# Side Chains at the Interface: A Minibinder for a TPM Domain

How does a small protein grip a surface where oily side chains lie among charges? It has to cover the nonpolar groups without stranding charged ones away from water or a partner. That is the problem posed by this site on the TPM domain-containing protein of Taylorella equigenitalis.

Target sequence: MAGDKFINALGVTQLSGIYIKRRYFKDSDIAELEALVKNSETKHKAELVVAIETYPPSGETTSHERALEIFGRLRVWDTPKNSGVLLYINLSVRSIEIIADRGISVPNNLWQSVCAGVSSHFAQKQYLVGLKKGIEEITDYLSEYHQEDVENPEINRFPDKPHIL

Starting minibinder, 74 residues: QEPAFIRVFKKALRKKGFKLLKYWSRYDEEKGIYRIFSMFKDKDGNVELMQFEYDVKTKKIEGFPIYARRENRQ

Predicted structure:
């Protein structure tokens, strides 16, 4: 800063996201998350999409507005029963957003509880642990409130692999 | 590749004083309908989400509110 004097808050934020991704989200970690999403979708009829963004493009958007944009771009809205759910993570600011389509009846306070739990783990640098627990909690709620009609299983419309943005 | 009805949709939003931010669409061939997911600002500056359907045969657009957290905090 000297050396740090030339790093603005946005630049420090971008470097933080890149570092977290490199250190805590190796290919094997992504494979573990993919397996959890795949297993989750055997237990409910919702479509769960996980998106992890290292840092968003520059601009003045809130984490919530960015999550809505990602929901649109990844076509999470495009399900036959409006049953898409997005778990959006921004590593650069360690934010967590859950966007559920209107076919999902899980109460909003339960989503807020999931996000708070994941945020608590992120504060302790337990990124993968927090995400795994978050996916499991989302799965439990989707199982309870959005059960599958087993007479006509639906084709999974989304990749199970987390989207790294 | 933008369907011509998108211009009609943009005009309808502008007439209501709304500002379209972004949109995405998909054609449902079985129903002959475009499904449109849109982000827009209402007159109060709130970001709103709305799903629309455009029926190719009748040339009508119908809107469906979807849930969005406009004041979701951080």
């Amino acid at each position: 800063m000297a050396g740090d004097k030339f790093i603005n808050a946005l630049g420090v934020t971008q470097l933080s996201g890149i570092y977290i991704k490199r250190r805590y989200f190796k290919d094997s970690d992504i494979a573990e998350l993919e397996a959890l999403v795949k297993n989750s979708e055997t237990k409910h009829k919702a479509e769960l999409v996980v998106a992890i963004e290292t840092y968003p493009p520059s601009g003045e958007t809130t984490s919530h507005e960015r999550a809505l944009e990602i929901f649109g771009r990844l076509r999470v809205w495009d399900t036959p029963k409006n049953s898409g759910v997005l778990l959006y993570i921004n590593l650069s600011v360690r934010s967590i957003e859950i966007i559920a389509d209107r076919g999902i009846s899980v109460p909003n306070n339960l989503w807020q509880s999931v996000c708070a739990g994941v945020s608590s783990h992120f504060a302790q640098k337990q990124y993968l642990v927090g995400l795994k627990k978050g996916i499991e909690e989302i799965t439990d709620y989707l199982s309870e409130y959005h059960q599958e009609d087993v007479e006509n299983p639906e084709i999974n419309r989304f990749p199970d692999k987390p989207h790294i943005l | 590749q933008e369907p011509a009805f998108i211009r009609v949709f943009k005009k309808a939003l502008r007439k209501k004083g709304f500002k379209l931010l972004k949109y995405w669409s998909r054609y449902d061939e079985e129903k002959g309908i475009y499904r449109i997911f849109s982000m827009f600002k209402d007159k109060d500056g709130n970001v709103e989400l709305m799903q629309f359907e455009y029926d190719v045969k009748t040339k009508k657009i119908e809107g469906f509110p979807i849930y969005a957290r406009r004041e979701n905090r951080q």

The binder begins with its sheet across the target helix bearing Leu68, Glu69 and Gly72, reaching the target loops that hold Trp77, Asp78 and Arg102. Every structure and binding effect here is computed rather than measured. Each design is made from, and compared with, the best so far, called the reference.

## Design 1: Trp24 to Val, Pro65 to Glu, Arg69 to Asn

What follows from shrinking an aromatic in strand 1 while editing a loop and strand 5?

Result: Predicted binding is far weaker. Trp24 lies against target Glu69, Gly72, Arg73 and Trp77 in the reference, while Pro65 and Arg69 only graze the target. The variant cannot be placed reliably, and the three effects cannot be separated.

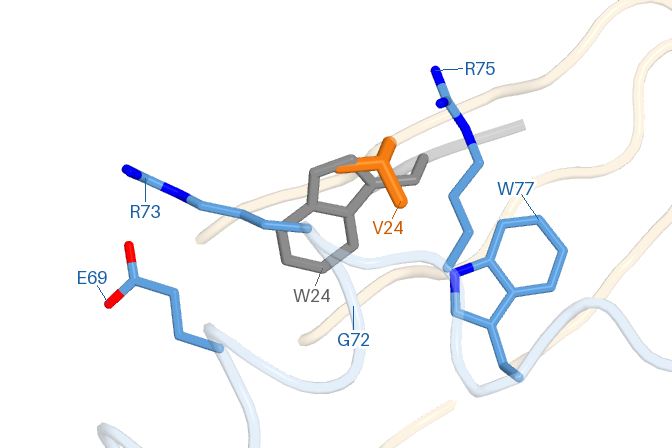
Trp24 to Val near target Gly72 and Trp77, with the old side chain gray, the new one orange and target residues blue. Each close-up shows one of several predicted models, with close polar atoms joined by dashes; only those that persist from model to model count as bonds in the text.

## Design 2: Pro65 to Tyr

Can this loop proline give way to an aromatic ring?

Result: The design ranks far worse, and its position on the target is uncertain. Pro65 only brushes target Arg102, so its value may lie in restraining the binder's backbone.

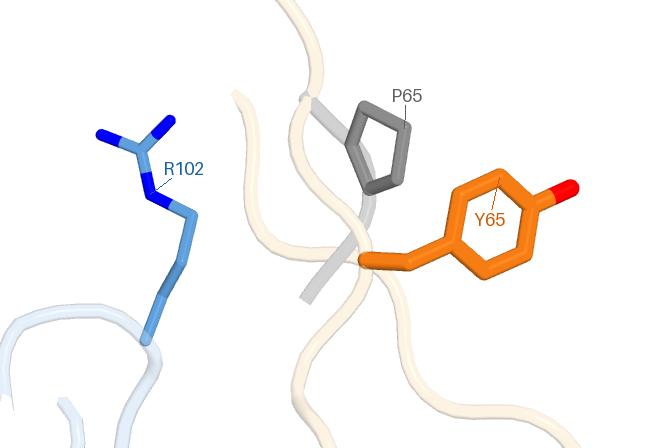
Pro65 to Tyr beside target Arg102.

## Design 3: Gln51 to Asp

What does a negative charge do in strand 3?

Result: It is expected to enhance affinity. Gln51 skims target Trp77 and Asn82, whereas Asp51, in a shifted pose, forms a salt bridge with target Arg102. That charge pairing plausibly explains the gain, and Asp51 enters the reference.

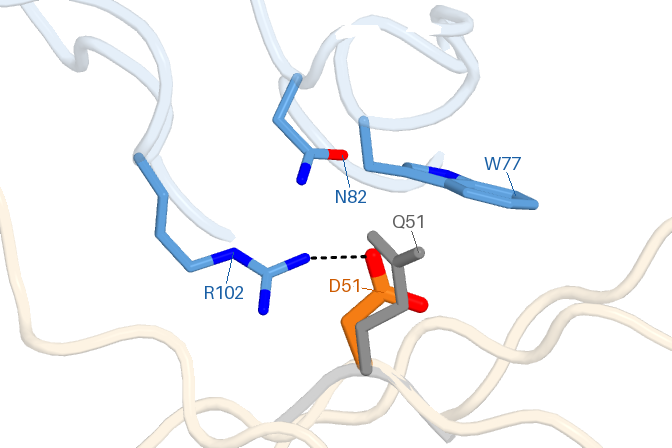
Gln51 to Asp with target Trp77, Asn82 and Arg102.

## Design 4: Arg26 to Val, Pro65 to Leu, Arg70 to Met

Suppose two strand arginines and the loop proline give way to hydrophobic residues?

Result: This design is far inferior by the score and has no dependable placement. The edits remove Arg26, which pairs with target Asp78, and Arg70, which rests against target His64. Losing the proline might alone suffice.

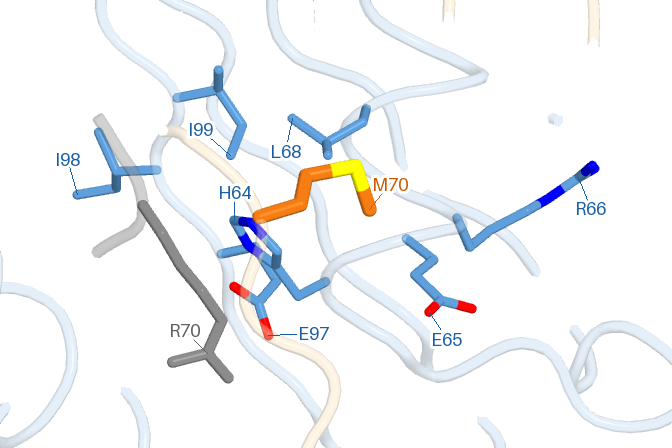
Arg70 to Met, overlaid on the earlier pose near target His64 and Glu97.

## Design 5: Met39 to Val, Arg73 to Lys, Gln74 to Ser

How do shorter side chains fare in strand 2 and the tail?

Result: Predicted binding is weaker. The binder shifts, and Val39 keeps methionine's contact with target Leu68 but not Glu69. Lys73 loses arginine's contact with target Ser95, while position 74 remains unengaged. Either loss could matter.

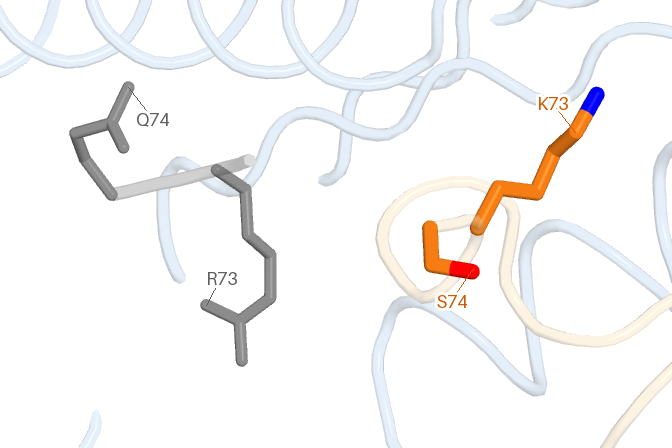
Arg73 to Lys and Gln74 to Ser, with no target residue close enough to draw.

## Design 6: Arg69 to Glu

What happens when a charge in strand 5 is reversed?

Result: The design ranks worse. Arg69 lightly meets target Ile98 and Ile99, while Glu69 finds no steady partner in the altered pose. Such faint contacts explain little.

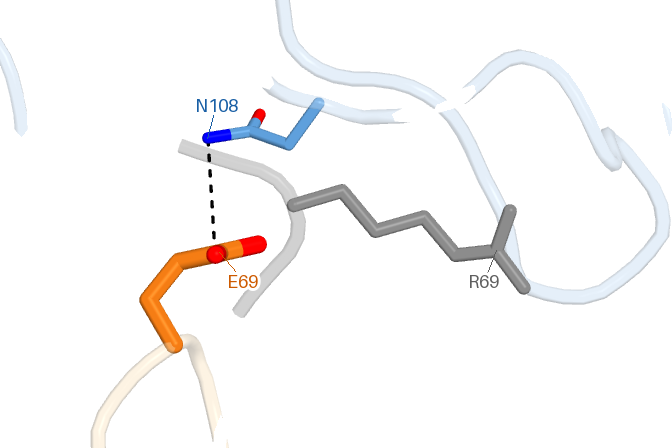
Arg69 to Glu near target Asn108.

## Design 7: Val47 to Tyr

Does a large ring suit this strand 3 position?

Result: It is expected to reduce affinity sharply. Both side chains lie against target Glu65, but the binder moves, perhaps to accommodate the extra bulk.

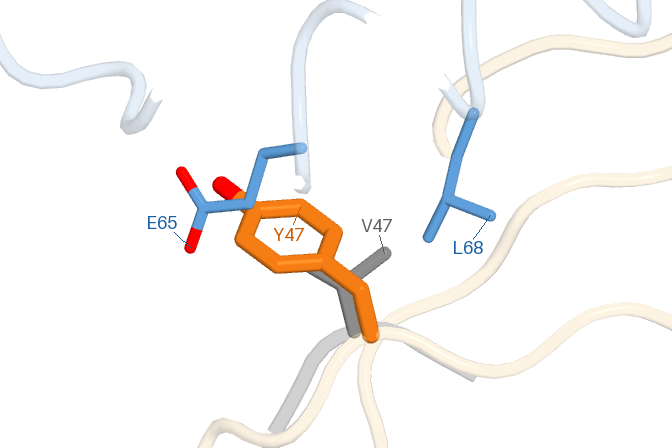
Val47 to Tyr beside target Glu65 and Leu68.

## Design 8: Arg35 to Leu, Ile66 to His

What if strand 2 loses a charge and a loop gains polarity?

Result: The design is predicted to bind more weakly. Arg35 donates hydrogen bonds to target Asn82 and the backbone of Trp77 and Thr79, which leucine's side chain cannot do. As the pose changes, position 66 also loses light contact with target Asp101 and Arg102, so the cause is unresolved.

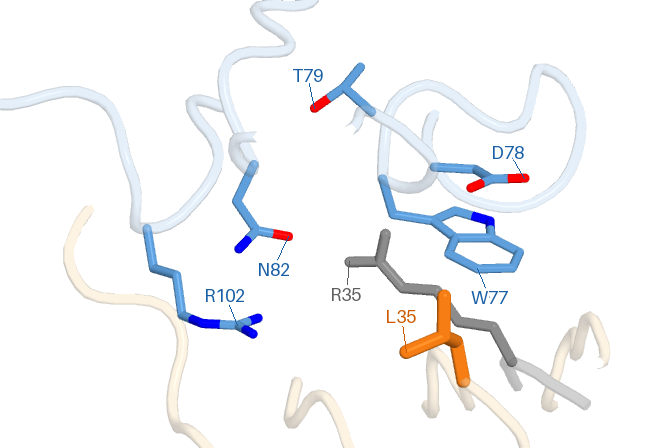
Arg35 to Leu with target Trp77, Thr79 and Asn82.

## Design 9: Val47 to His, Arg70 to Tyr

How does the site receive new rings on strands 3 and 5?

Result: The pair is inferior by the score. His47 still meets target Glu65 in a shifted pose. Tyr70 trades arginine's packing against target His64 for scattered, glancing contacts, which may be a poor substitute.

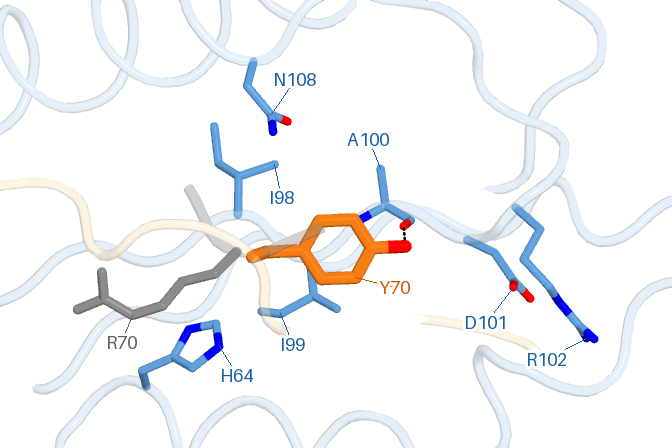
Arg70 to Tyr among target His64, Ile98, Arg102 and Asn108.

## Design 10: Arg35 to Lys, Glu71 to Ile, Arg73 to Leu

What comes of a lysine in strand 2 with a more hydrophobic strand 5 and tail?

Result: The ranking is about the same. The binder repositions, and Ile71 settles against target Ile98, Ile99 and Trp111, where Glu71 only skims Glu97 and Cys115. Lys35 loses arginine's hydrogen bonds and Leu73 leaves target Ser95, so gains and losses may cancel. The reference stands.

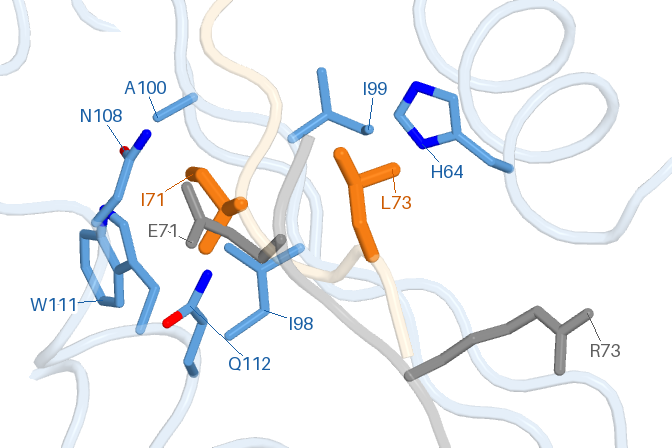
Glu71 to Ile and Arg73 to Leu, with target Ile98, Ile99 and Trp111.

## Design 11: Trp24 to Gln

Can a polar amide stand in for the indole on strand 1?

Result: Predicted binding is far weaker, and no trustworthy complex emerges. This edit isolates Trp24. Glycine has no side chain, so target Gly72 probably leaves room for a broad ring that neither glutamine nor valine can imitate.

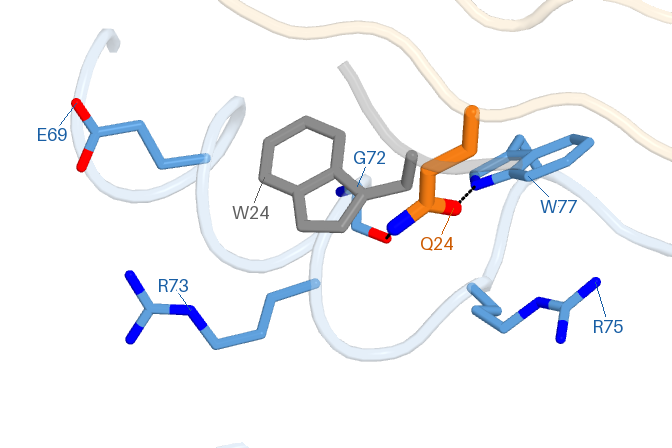
Trp24 to Gln near target Glu69, Gly72, Arg73 and Trp77.

## Design 12: Arg35 to Ser, Ile66 to Trp, Arg70 to Met

What about removing two strand charges while enlarging a loop residue?

Result: The design ranks far worse. Arg35's hydrogen-bonding group is gone, as is the arginine against target His64, and Trp66 adds bulk beside binder Pro65. Without a reliable pose, the new contacts are unknown.

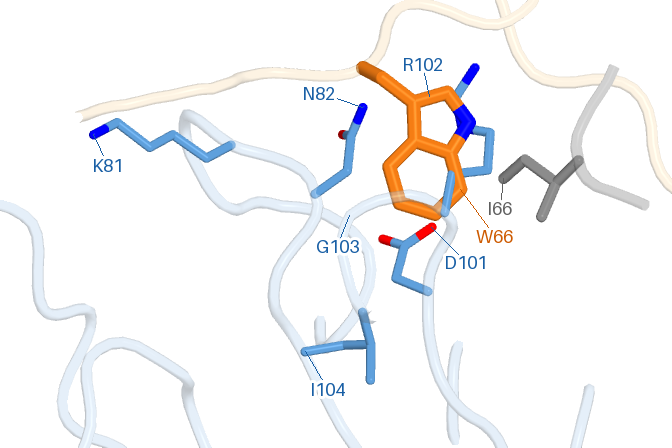
Ile66 to Trp, overlaid on the earlier pose near target Asp101 and Arg102.

## Design 13: Glu71 to Leu

What does a hydrophobic residue at this strand 5 position do alone?

Result: Predicted binding is essentially unchanged. Leu71 reaches target Ile99, but the binder moves and its Met39 loses target Leu68. One contact apparently offsets the other, and the edit is not kept.

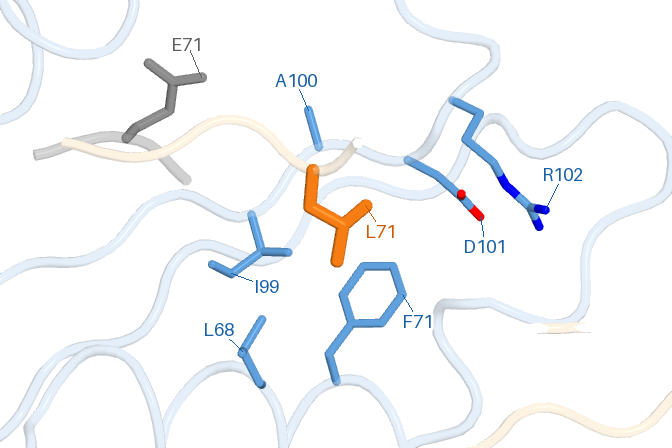
Glu71 to Leu with target Leu68, Phe71 and Ile99.

## Design 14: Met39 to Ile, Leu49 to Ala, Arg73 to Leu

Suppose the residues facing target Leu68 are reshaped and the tail loses a charge?

Result: The design is predicted to bind much more tightly. Ile39 in strand 2 keeps target Leu68 and Glu69, and Ala49 in strand 3 still meets Leu68. Leu73 leaves target Ser95 to graze Val93, Arg94 and Ser119.

In the new pose, binder Glu53 pairs with target Arg102 and binder Tyr67 meets target Ile98. Binder Arg35 escapes the like charge of Arg102, though binder Asp51 nears target Asp101. More compact side chains may let the sheet settle differently, but no edit can be credited alone. All three join the reference.

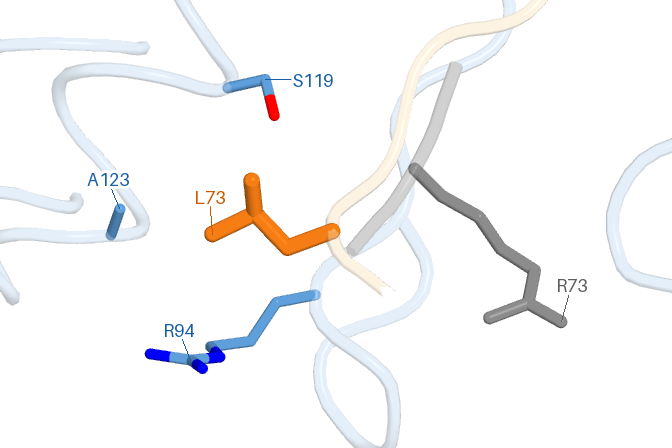
Arg73 to Leu near target Arg94, Ser119 and Ala123.

## Design 15: Arg35 to Ser, Arg70 to Lys

How does this reference respond to replacing arginines in strands 2 and 5?

Result: The design ranks about level and is not adopted. Ser35 gives up the hydrogen bonds and a salt bridge to target Asp78. Lys70 keeps target His64 but loses the bridge to Glu97. Such polar links may add little because water competes for them.

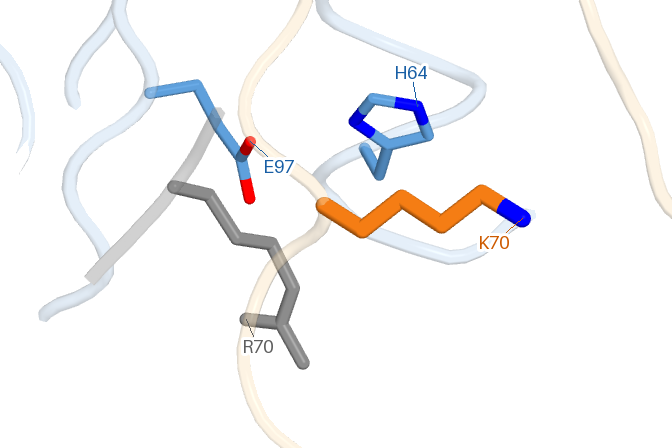
Arg70 to Lys beside target His64 and Glu97.

## Design 16: Arg35 to Met, Asn72 to Tyr

And what of methionine in strand 2 with tyrosine in strand 5?

Result: Expected affinity hardly moves, and the reference stays. Met35 makes only faint contacts in place of arginine's polar network, while position 72, previously free, brushes target Ser119. Arg35 again seems replaceable in this setting.

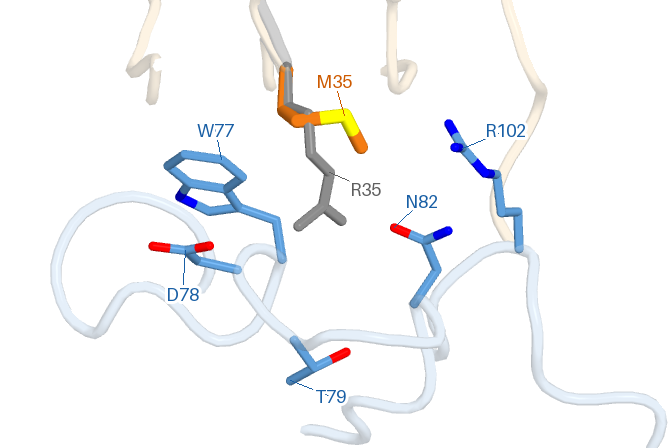
Arg35 to Met with target Trp77, Asn82 and Arg102.

## Design 17: Phe9 to Met, Arg69 to Glu

What does the strand 5 charge reversal do now, alongside an edit in the binder's helix?

Result: The design is superior by the score, and both edits are kept. Position 69 retains its backbone hydrogen bond with target Ile98 and its contact with Gln112, and glutamate adds Trp111 and Cys115. Binder Val47 gains a backbone hydrogen bond to target His64 and binder Leu73 reaches target Phe122, while binder Asp51, Ile66 and Tyr67 lose some packing.

Position 9 has no steady target contact either way, but could act through the fold. The contrast with Design 6 may reflect Met9 or the different seating of strand 5.

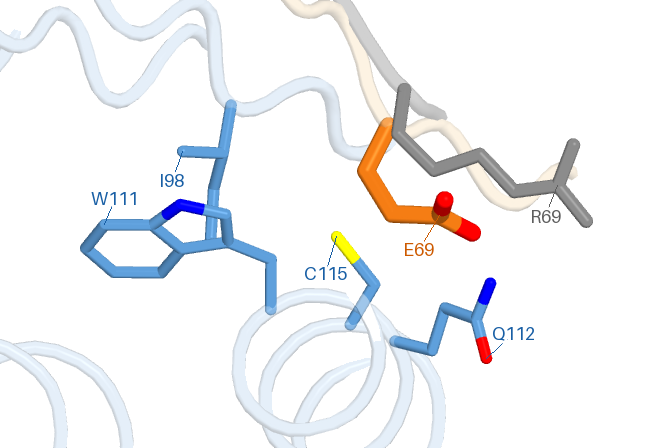
Arg69 to Glu among target Ile98, Trp111, Gln112 and Cys115.

## Design 18: Phe37 to Glu, Glu53 to Ser

What if strand 2 gains an acid and strand 3 loses one?

Result: Predicted binding is far weaker, with no credible placement. Phe37 lies against target Phe71, Gly72 and Trp77, a nonpolar patch likely to disfavor a carboxylate. Serine also cannot supply Glu53's salt bridge to target Arg102. Either edit could be responsible.

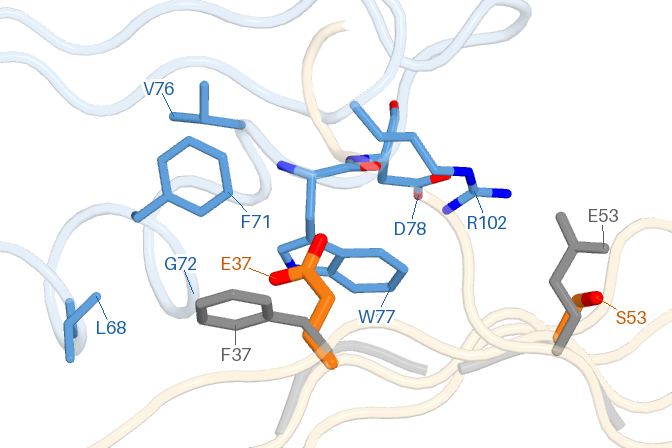
Phe37 to Glu and Glu53 to Ser, overlaid on the earlier pose near target Phe71, Trp77 and Arg102.

## What this target wants

The best of the series is Design 17, which ranks far better than the start and has a confidently predicted interface. It carries Phe9 to Met, Met39 to Ile, Leu49 to Ala, Gln51 to Asp, Arg69 to Glu and Arg73 to Leu.

Final sequence: QEPAFIRVMKKALRKKGFKLLKYWSRYDEEKGIYRIFSIFKDKDGNVEAMDFEYDVKTKKIEGFPIYAERENLQ

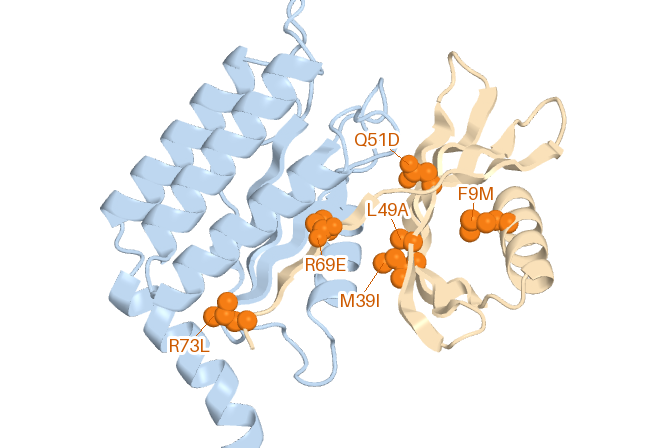
The final complex, with the target pale blue, the binder pale orange and side chains that differ from the start as orange spheres.

The predictions favor aromatics at binder positions 24 and 37 around target Gly72 and Trp77, acids at 51 and 53 facing target Arg102, and compact nonpolar residues at 39, 47 and 49 along the target helix. Binder Lys22 and Arg26 pair with target Glu69 and Asp78, though neither is tested alone.

They also favor a pose in which binder Tyr67, Glu69 and Glu71 bond backbone to backbone with target Ala100, Ile98 and Ile96, while hydrophobic binder Leu73 rests against target Phe122. They argue against replacing Trp24 or Pro65, putting a ring at 47 and, less certainly, charging 37. Binder Arg35, for all its hydrogen bonds, appears negotiable once the sheet is seated this way.